A phenylalanine at the end of a strand, next to a helix faced with leucine and isoleucine, is the most distinctive residue of this site. The target was a DUF2007 domain-containing protein from Sphingomonas, possibly a single domain of it, and the binder was a 90-residue minibinder. Every structure and binding outcome here came from computation, and nothing was measured.

Target sequence: MSLIELARFPDRILGELARGRLAADGIEAELFDEGFGALGLGVMGGVRLMVAPRDVAAAGEALGIQPDGADE

Starting design: NPPPVDLTPPARSLDPEERRILARVYRVFRENPTARDVAELLRLVRKALRKSAGNPELRFMYRLIRDFLERKLRRARRREAGGGGAAAAQ

Predicted complex (target, then binder):
Amino acid sequence: MSLIELARFPDRILGELARGRLAADGIEAELFDEGFGALGLGVMGGVRLMVAPRDVAAAGEALGIQPDGADE
Amino acid sequence: NPPPVDLTPPARSLDPEERRILARVYRVFRENPTARDVAELLRLVRKALRKSAGNPELRFMYRLIRDFLERKLRRARRREAGGGGAAAAQ
């Protein structure tokens, strides 16, 4: 139930791709708007990728955003 | 509880070419274009990934897009070769 923000994306498609990639690994994720879309400001399409805390390590590994730089 | 990871991509640092790539990726994500269209975009994304060396946020973005396009390309090729490909290839 409790979700935490794993990443933010400036473009909705990036969030959708990340969610789809996590889904391919069986990790549930949600996309939350940053709040400006509902305010009628128009162009603020930023999204927050939300995962369960227990999934943070696996999700980071799947997306290649681990702080450890394993790909380096 | 592992700590939250804050890897917010730099929303405003994308150059116009990178933004154009994202727009094309959006079409691929939504519309399921031909394998040729996906392969062309994948080539562009691979170049962008190389250009993003030294910028972990951009590398993250382009890796995510690359992996998506590779999956889409394989699916599109299977679709065209397995069912539609037989009919289209003649």
């Amino acid at each position: 139930m409790s979700l935490i923000e794993l990443a933010r994306f400036p473009d909705r498609i990036l969030g959708e791709l990340a969610r789809g990639r996590l889904a391919a690994d069986g990790i549930e994720a949600e996309l939350f708007d940053e709040g400006f879309g509902a305010l009628g400001l128009g162009v603020m399409g930023g999204v927050r990728l939300m995962v369960a805390p227990r999934d943070v390590a696996a999700a980071g590994e799947a997306l290649g955003i681990q702080p450890d730089g394993a790909d380096e | 509880n592992p700590p939250p990871v804050d890897l917010t991509p730099p929303a405003r640092s994308l150059d116009p070419e990178e933004r154009r790539i994202l727009a094309r990726v959006y079409r691929v994500f939504r519309e399921n274009p031909t394998a040729r269209d996906v392969a062309e975009l994948l080539r562009l994304v691979r170049k962008a990934l190389r250009k993003s060396a030294g910028n972990p946020e951009l590398r993250f973005m382009y890796r995510l897009i690359r992996d998506f396009l590779e999956r889409k390309l394989r699916r599109a090729r299977r679709r065209e070769a397995g069912g539609g490909g037989a009919a289209a290839a003649q």

At the start, the binder's helix 2 lay against target I13, L14, E16 and L17. Its helix 4 covered target F9, L14, L17, A18, L63 and I65, while its N-terminal stretch reached target R8, P10, V56 and I65. Each variant was made from, and compared with, the best design up to that point, called the working design.

## Variant 1: F29M, F68I

With F29M and F68I, the binder was predicted to grip the target worse. Binder F29 in helix 2 had rested on target I13, E16 and L17, and binder F68 in helix 4 on target L17. The variant could not be placed on the target with confidence. Both replacements were hydrophobic, so losing the broad rings may have mattered, though neither edit could be blamed alone.

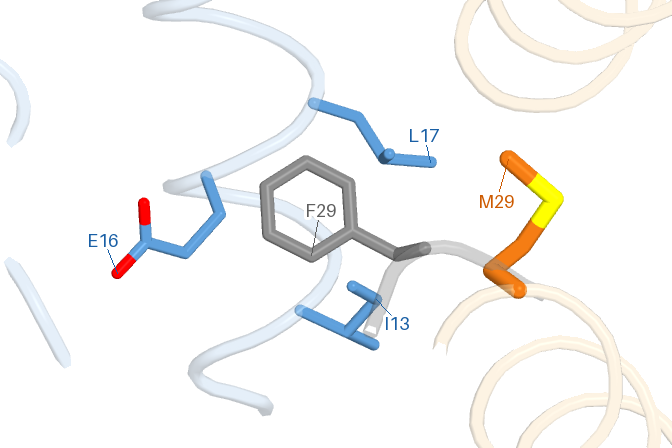
F29M near target I13, E16 and L17, with the variant laid onto the earlier pose; in the close-ups the old side chain is gray, the new one orange and target residues blue. Only one of the repeated predictions is pictured each time, with dashes for its possible hydrogen bonds; the description keeps to bonds found in a majority of the models.

## Variant 2: F60Y, L64Q

The predicted binding outcome for F60Y and L64Q was a loss. In helix 4, binder F60 had contacted target F9, L63 and I65, and binder L64 had contacted target F9 and A18. No reliable pose emerged. Both edits brought polar groups to a nonpolar patch, where they would probably shed water without finding hydrogen-bond partners.

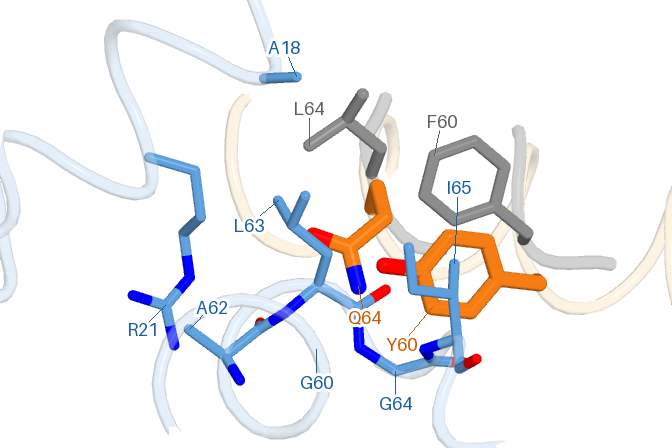
L64Q and F60Y laid onto the earlier pose, near target A18, R21, L63 and I65.

## Variant 3: F60I, F68M

Predicted binding deteriorated after F60I and F68M. The edits removed the binder's rings over target F9, L63 and I65 and over target L17, and the modelled complex became uncertain. Hydrophobic character alone apparently did not suffice, but the effects of the two edits could not be separated.

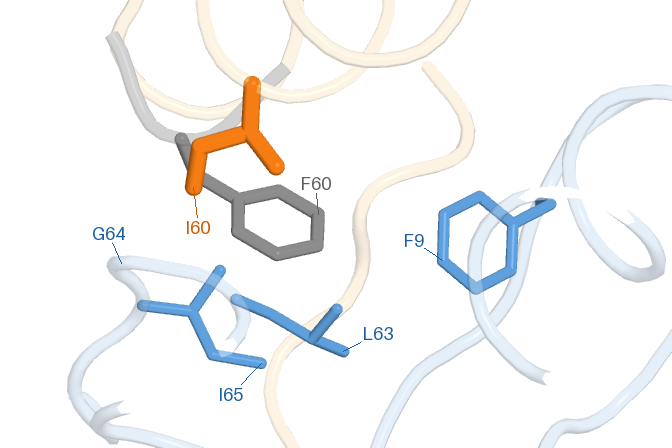
F60I beside target F9, L63, G64 and I65.

## Variant 4: D6L, M61L, L64N, F68Y

For D6L, M61L, L64N and F68Y together, binding was expected to be weaker than the working design's. Binder D6, in a loop, had made no lasting contact, while binder M61, L64 and F68 had covered target L14, F9 and A18, and L17, respectively. No trustworthy pose remained. The short, polar asparagine facing target F9 was a plausible cause, although it was not isolated.

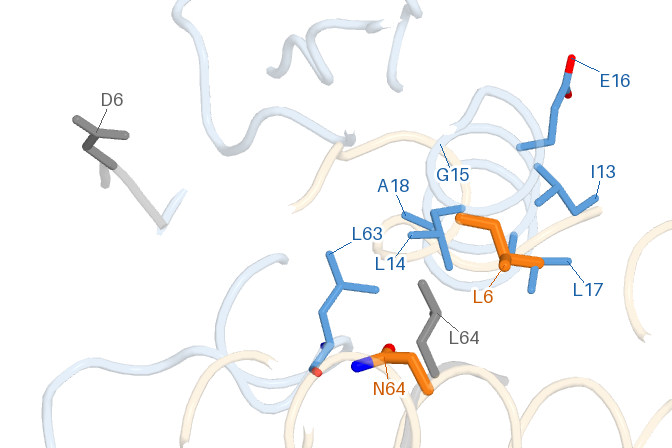
L64N and D6L laid onto the earlier pose, with target residues including L14, L17, A18 and L63.

## Variant 5: F68V

With F68V in place, the target was predicted to be held more weakly. This edit alone left the binder without a dependable pose. Valine was probably too short to cover target L17 as the ring had, and its branching near the backbone suits a helix less well. The working design was still the starting one.

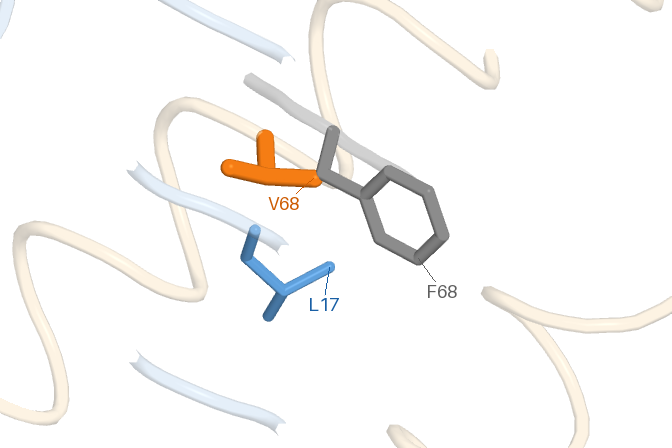
F68V beside target L17.

## Variant 6: F29Y, R30L

With F29Y and R30L, the binder was predicted to grip the target better. Binder Y29 kept the old ring's contacts with target I13, E16 and L17, and position 30, also in helix 2, made no consistent contact before or after. The additions appeared elsewhere: binder L7 reached target P67, binder L14 met target P10, and binder L22 met target D11. The binder may have settled more closely, but the contacts did not show which edit was responsible. Both were carried forward.

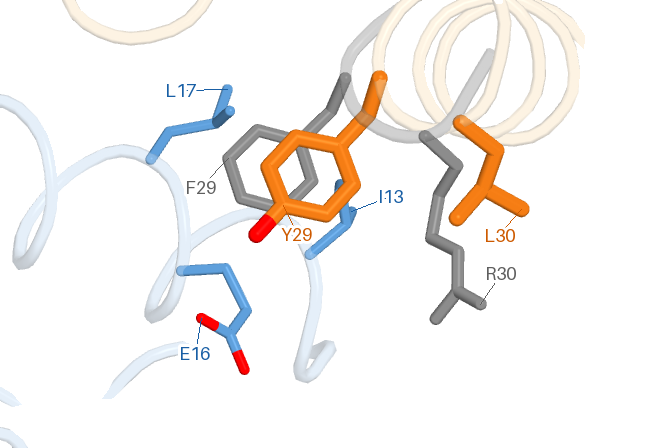
F29Y and R30L with target I13, E16 and L17.

## Variant 7: L7V, L14I, L22V, L64P

The computed binding outcome for L7V, L14I, L22V and L64P was a large loss. Binder L7 in helix 1 had touched target L6, I65 and P67. Binder L14, in a loop, had touched target P10, and binder L22 in helix 2 target D11 and L14. The variant had no credible pose. The valines shortened the binder's reach, and proline, which lacks a backbone NH, could have broken helix 4 just where it faced target F9 and A18.

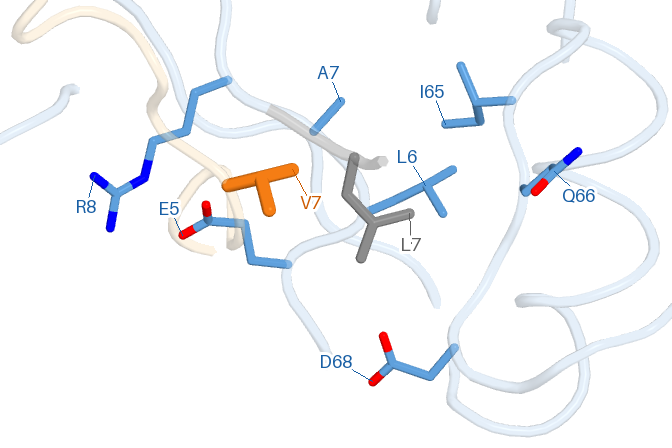
L7V laid onto the earlier pose, near target E5, L6, A7, R8 and I65.

## Variant 8: F60Y

Modelled binding deteriorated after F60Y alone. The pose shifted, and binder Y60 stayed on target F9 and I65 but lost target L63. Since tyrosine differs from phenylalanine only by a hydroxyl, this nonpolar patch seemed to have little tolerance for the extra length or polarity.

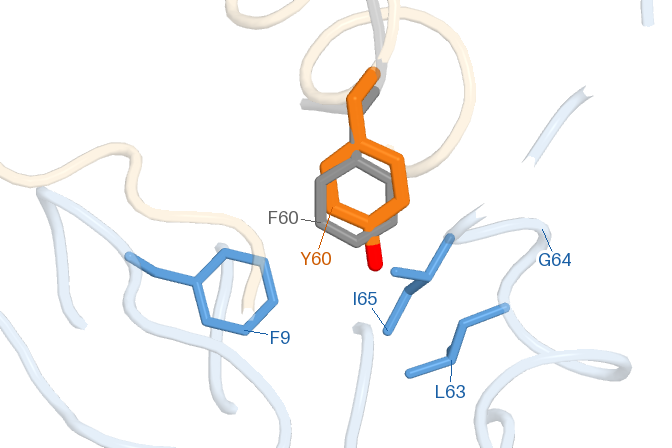
F60Y beside target F9, L63, G64 and I65.

## Variant 9: T8S, V25E, L64A, I65E

For T8S, V25E, L64A and I65E, binding was expected to be far weaker than the working design's. Binder T8 had leaned on target R8, binder V25 in helix 2 had grazed target I13 and L17, and binder I65 in helix 4 had covered target L14. No pose could be assigned with confidence. The glutamates put charge against the target's hydrophobic helix face, and alanine removed most of the side chain facing target F9 and A18. Any of these could have contributed.

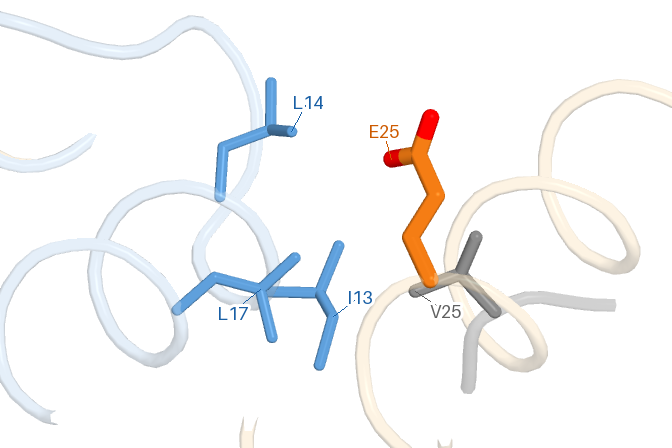
V25E laid onto the earlier pose, near target I13, L14 and L17.

## Variant 10: L64K

With L64K, the target was predicted to be held far more weakly. The binder's leucine had sat against target F9 and A18, and with lysine the complex had no reliable arrangement. Burying a charge on this nonpolar surface was the likely cost. This single edit supported the suspicion that position 64 needed a hydrophobic side chain.

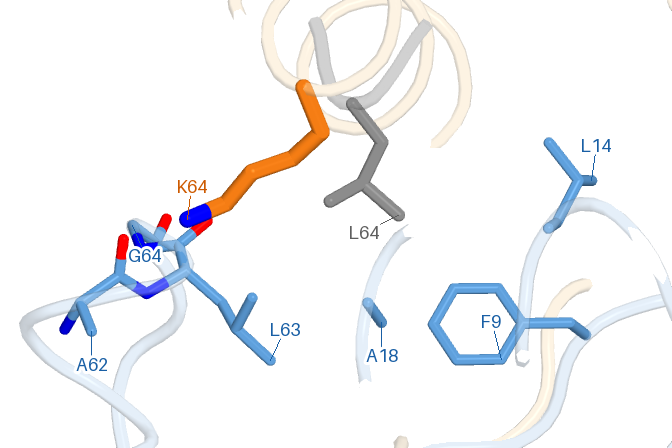
L64K laid onto the earlier pose, near target F9, L14, A18 and L63.

## Variant 11: P10L

With P10L, the binder was predicted to grip the target far better. Binder P10 in helix 1 had only brushed the target's own P10, and the leucine made no persistent contact. The pose shifted, however. Binder V5 formed backbone-to-backbone hydrogen bonds with target L6 and R8, and binder P4 met target E5. Meanwhile binder L7 left target P67, binder L14 left target P10, and binder L22 left target D11.

Removing the rigid proline may have let the N-terminal stretch line up along the target's strand, with the backbone pairing outweighing the lost contacts. P10L joined the working design.

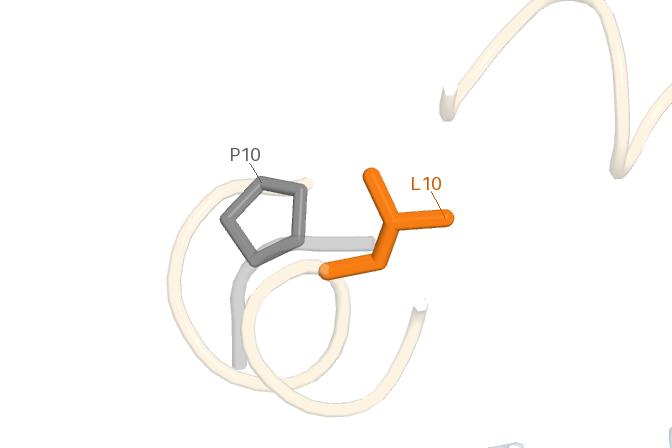
P10L, with the old binder laid onto the new pose and no target residue close enough to draw.

## Variant 12: N1S, V5R, F60L, L64I

The predicted binding outcome for N1S, V5R, F60L and L64I was a gain. Binder S1 came just within reach of target V56. Binder R5 preserved valine's backbone bonds and its contact with target I65, as fits a pairing that does not use the side chain.

In helix 4, binder L60 kept target L63 and I65 but gave up F9. Binder I64 held target F9 and A18 and added L17 and L63, while binder I65 gained a contact with target L14. The smaller residue at 60 may have let the helix seat more snugly, though no edit was isolated. All four were carried forward.

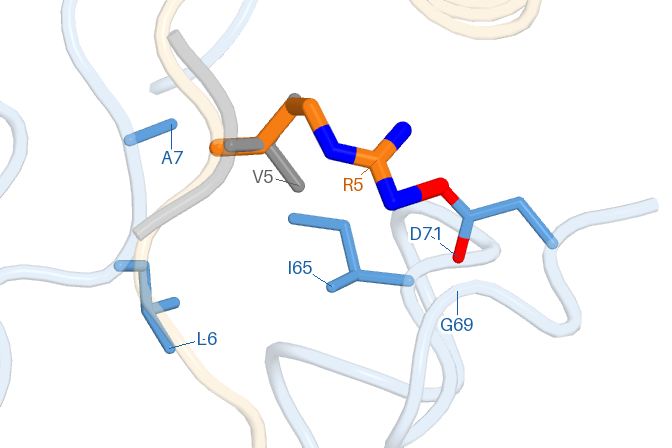
V5R near target L6, A7, I65, G69 and D71.

## Variant 13: N32E, N55R

Predicted binding remained comparable after N32E and N55R. Both positions lay in binder loops, and neither engaged the target steadily before or after. The new charges presumably faced solvent, and the edits were not kept.

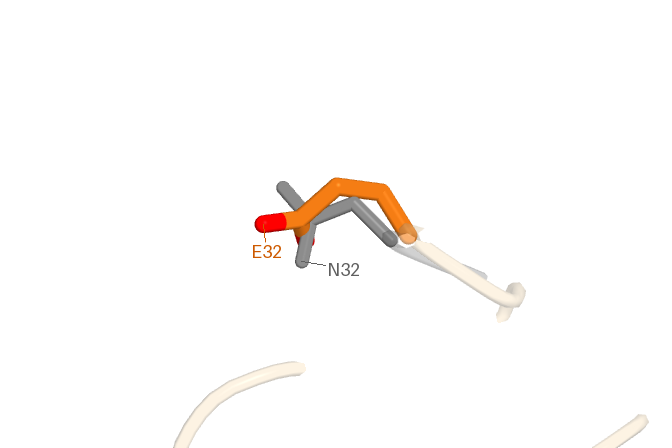
N32E, with no target residue close enough to draw.

## Variant 14: Y26N, L60H

For Y26N and L60H, binding was expected to be far weaker than the working design's. Binder Y26 in helix 2 had hydrogen-bonded to target D11 and lain against target I13 and L14, while binder L60 had covered target L63 and I65. The variant took a different pose, with binder N26 on target A7 and F9 and bonded to the backbone of target R8, and binder H60 only skimming target I13. Shortening one contact residue and making the other polar probably undermined the original fit.

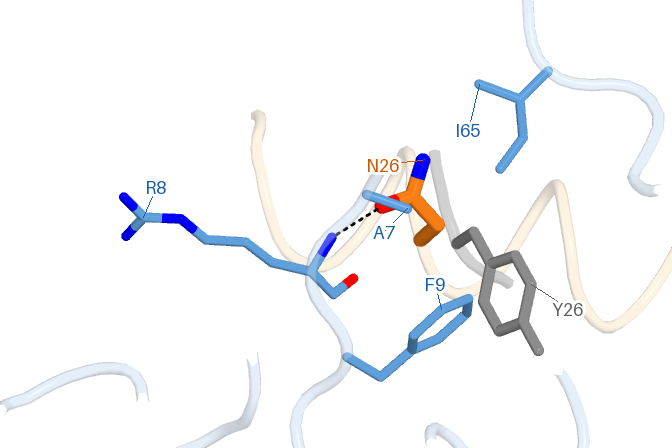
Y26N near target A7, R8, F9 and I65, with the old binder laid onto the new pose.

## Variant 15: P4V, L30M, R59K, F68Y

With P4V, L30M, R59K and F68Y, the target was predicted to be held about equally tightly. Contacts loosened between binder position 4 and target E5, and between binder position 30 and target I13. Binder K59 lost arginine's hydrogen bond to the backbone of target E72, and binder Y26 slipped off target L14, which suggested that these contacts were secondary. Binder Y68 still covered target L17, so either ring seemed to serve there. None of the edits was kept.

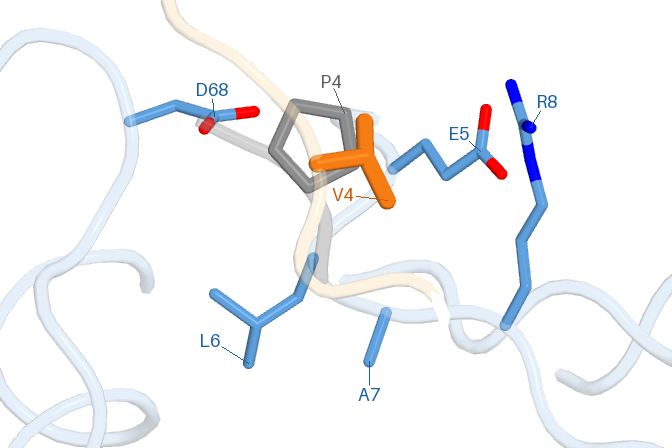
P4V near target E5, L6, A7, R8 and D68.

## Variant 16: L30M, M61R, I65V, D67Q

With L30M, M61R, I65V and D67Q, the binder was predicted to grip the target far worse. Binder M30 lost target I13, and binder R61 spread from target L14 onto F9 and P10, bringing charge to a nonpolar surface. Binder V65 only grazed target L14 and L17, and binder Q67 lost aspartate's salt bridge with target R21.

The pose shifted. Binder L22 regained target D11, but binder P4 left target E5, and binder R5 lost its backbone bonds to target L6 and R8. Disturbing helix 4 may thus have undone the strand pairing too, though no single edit could be held responsible.

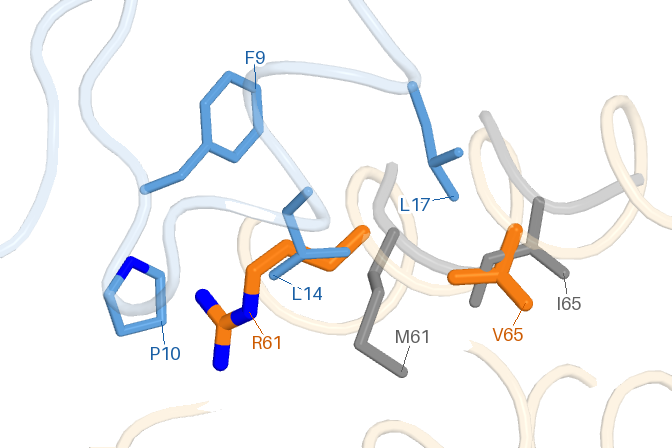
M61R and I65V near target F9, P10, L14 and L17.

## Variant 17: A11K

The computed binding outcome for A11K was a wash. In helix 1, the binder's lysine rested on target P10, which alanine had hardly reached, while binder Y26 lost target L14. The added contact apparently brought no net benefit, and the edit was dropped.

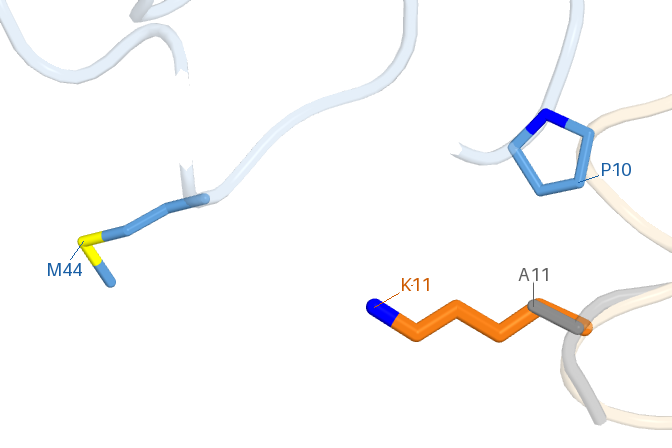
A11K near target P10 and M44.

## Variant 18: Y62F

Modelled binding remained comparable after Y62F. Although binder position 62 was in helix 4, neither ring made regular contact with the target, so the hydroxyl probably had no role at the interface. The working design kept tyrosine.

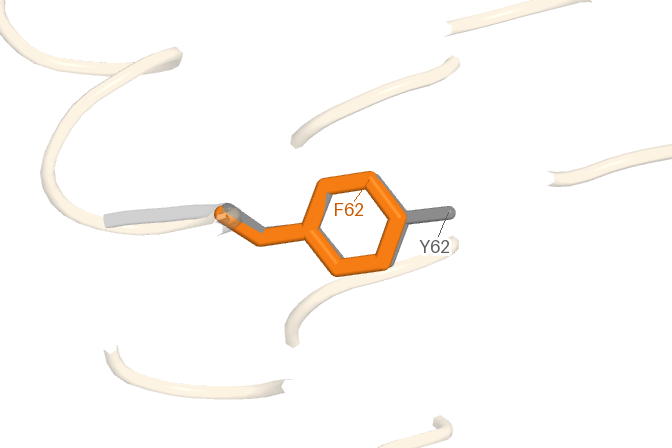
Y62F, with no target residue close enough to draw.

## Variant 19: Y26K

For Y26K, binding was expected to be on par with the working design's. Binder K26 replaced tyrosine's hydrogen bond to target D11 with a salt bridge and stayed against target I13, but lost target L14. Lysine's long carbon chain and charged tip seemed to stand in for the ring and hydroxyl. The edit was not adopted.

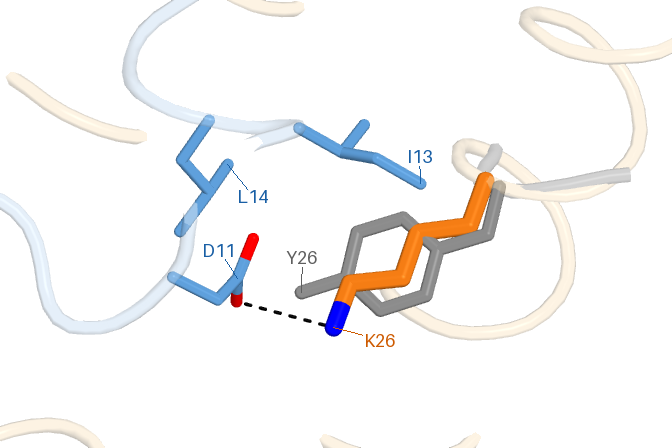
Y26K beside target D11, I13 and L14.

## The resulting design

The best design overall was variant 12, carrying N1S, V5R, P10L, F29Y, R30L, F60L and L64I. It was predicted to bind far better than the starting design, with a confidently modelled interface.

Final sequence: SPPPRDLTPLARSLDPEERRILARVYRVYLENPTARDVAELLRLVRKALRKSAGNPELRLMYRIIRDFLERKLRRARRREAGGGGAAAAQ

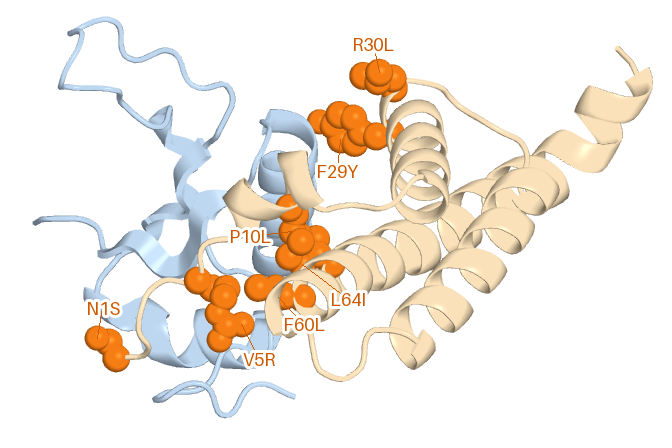
The final complex, with the target in pale blue, the binder in pale orange and side chains that differ from the start as orange spheres.

## What the target wants

The predictions favored hydrophobic coverage of target F9, I13, L14, L17, A18, L63 and I65. Binder position 64 was central and did well with leucine or isoleucine, as did position 60 with phenylalanine or leucine. Binder M61 and I65 covered target L14, and aromatic rings suited positions 29 and 68 around target L17. At the polar rim, position 26 accepted tyrosine or lysine, both able to reach target D11, and binder D67 paired with target R21, although that bridge was never tested alone.

The predictions also favored an N-terminal stretch able to pair its backbone with target L6 and R8, which appeared once binder position 10 was leucine instead of proline. They argued against charge at 64, tyrosine at 60 and valine at 68. Less directly, they disfavored other polar residues on the hydrophobic patch, proline in helix 4 and smaller residues at 64 or 65.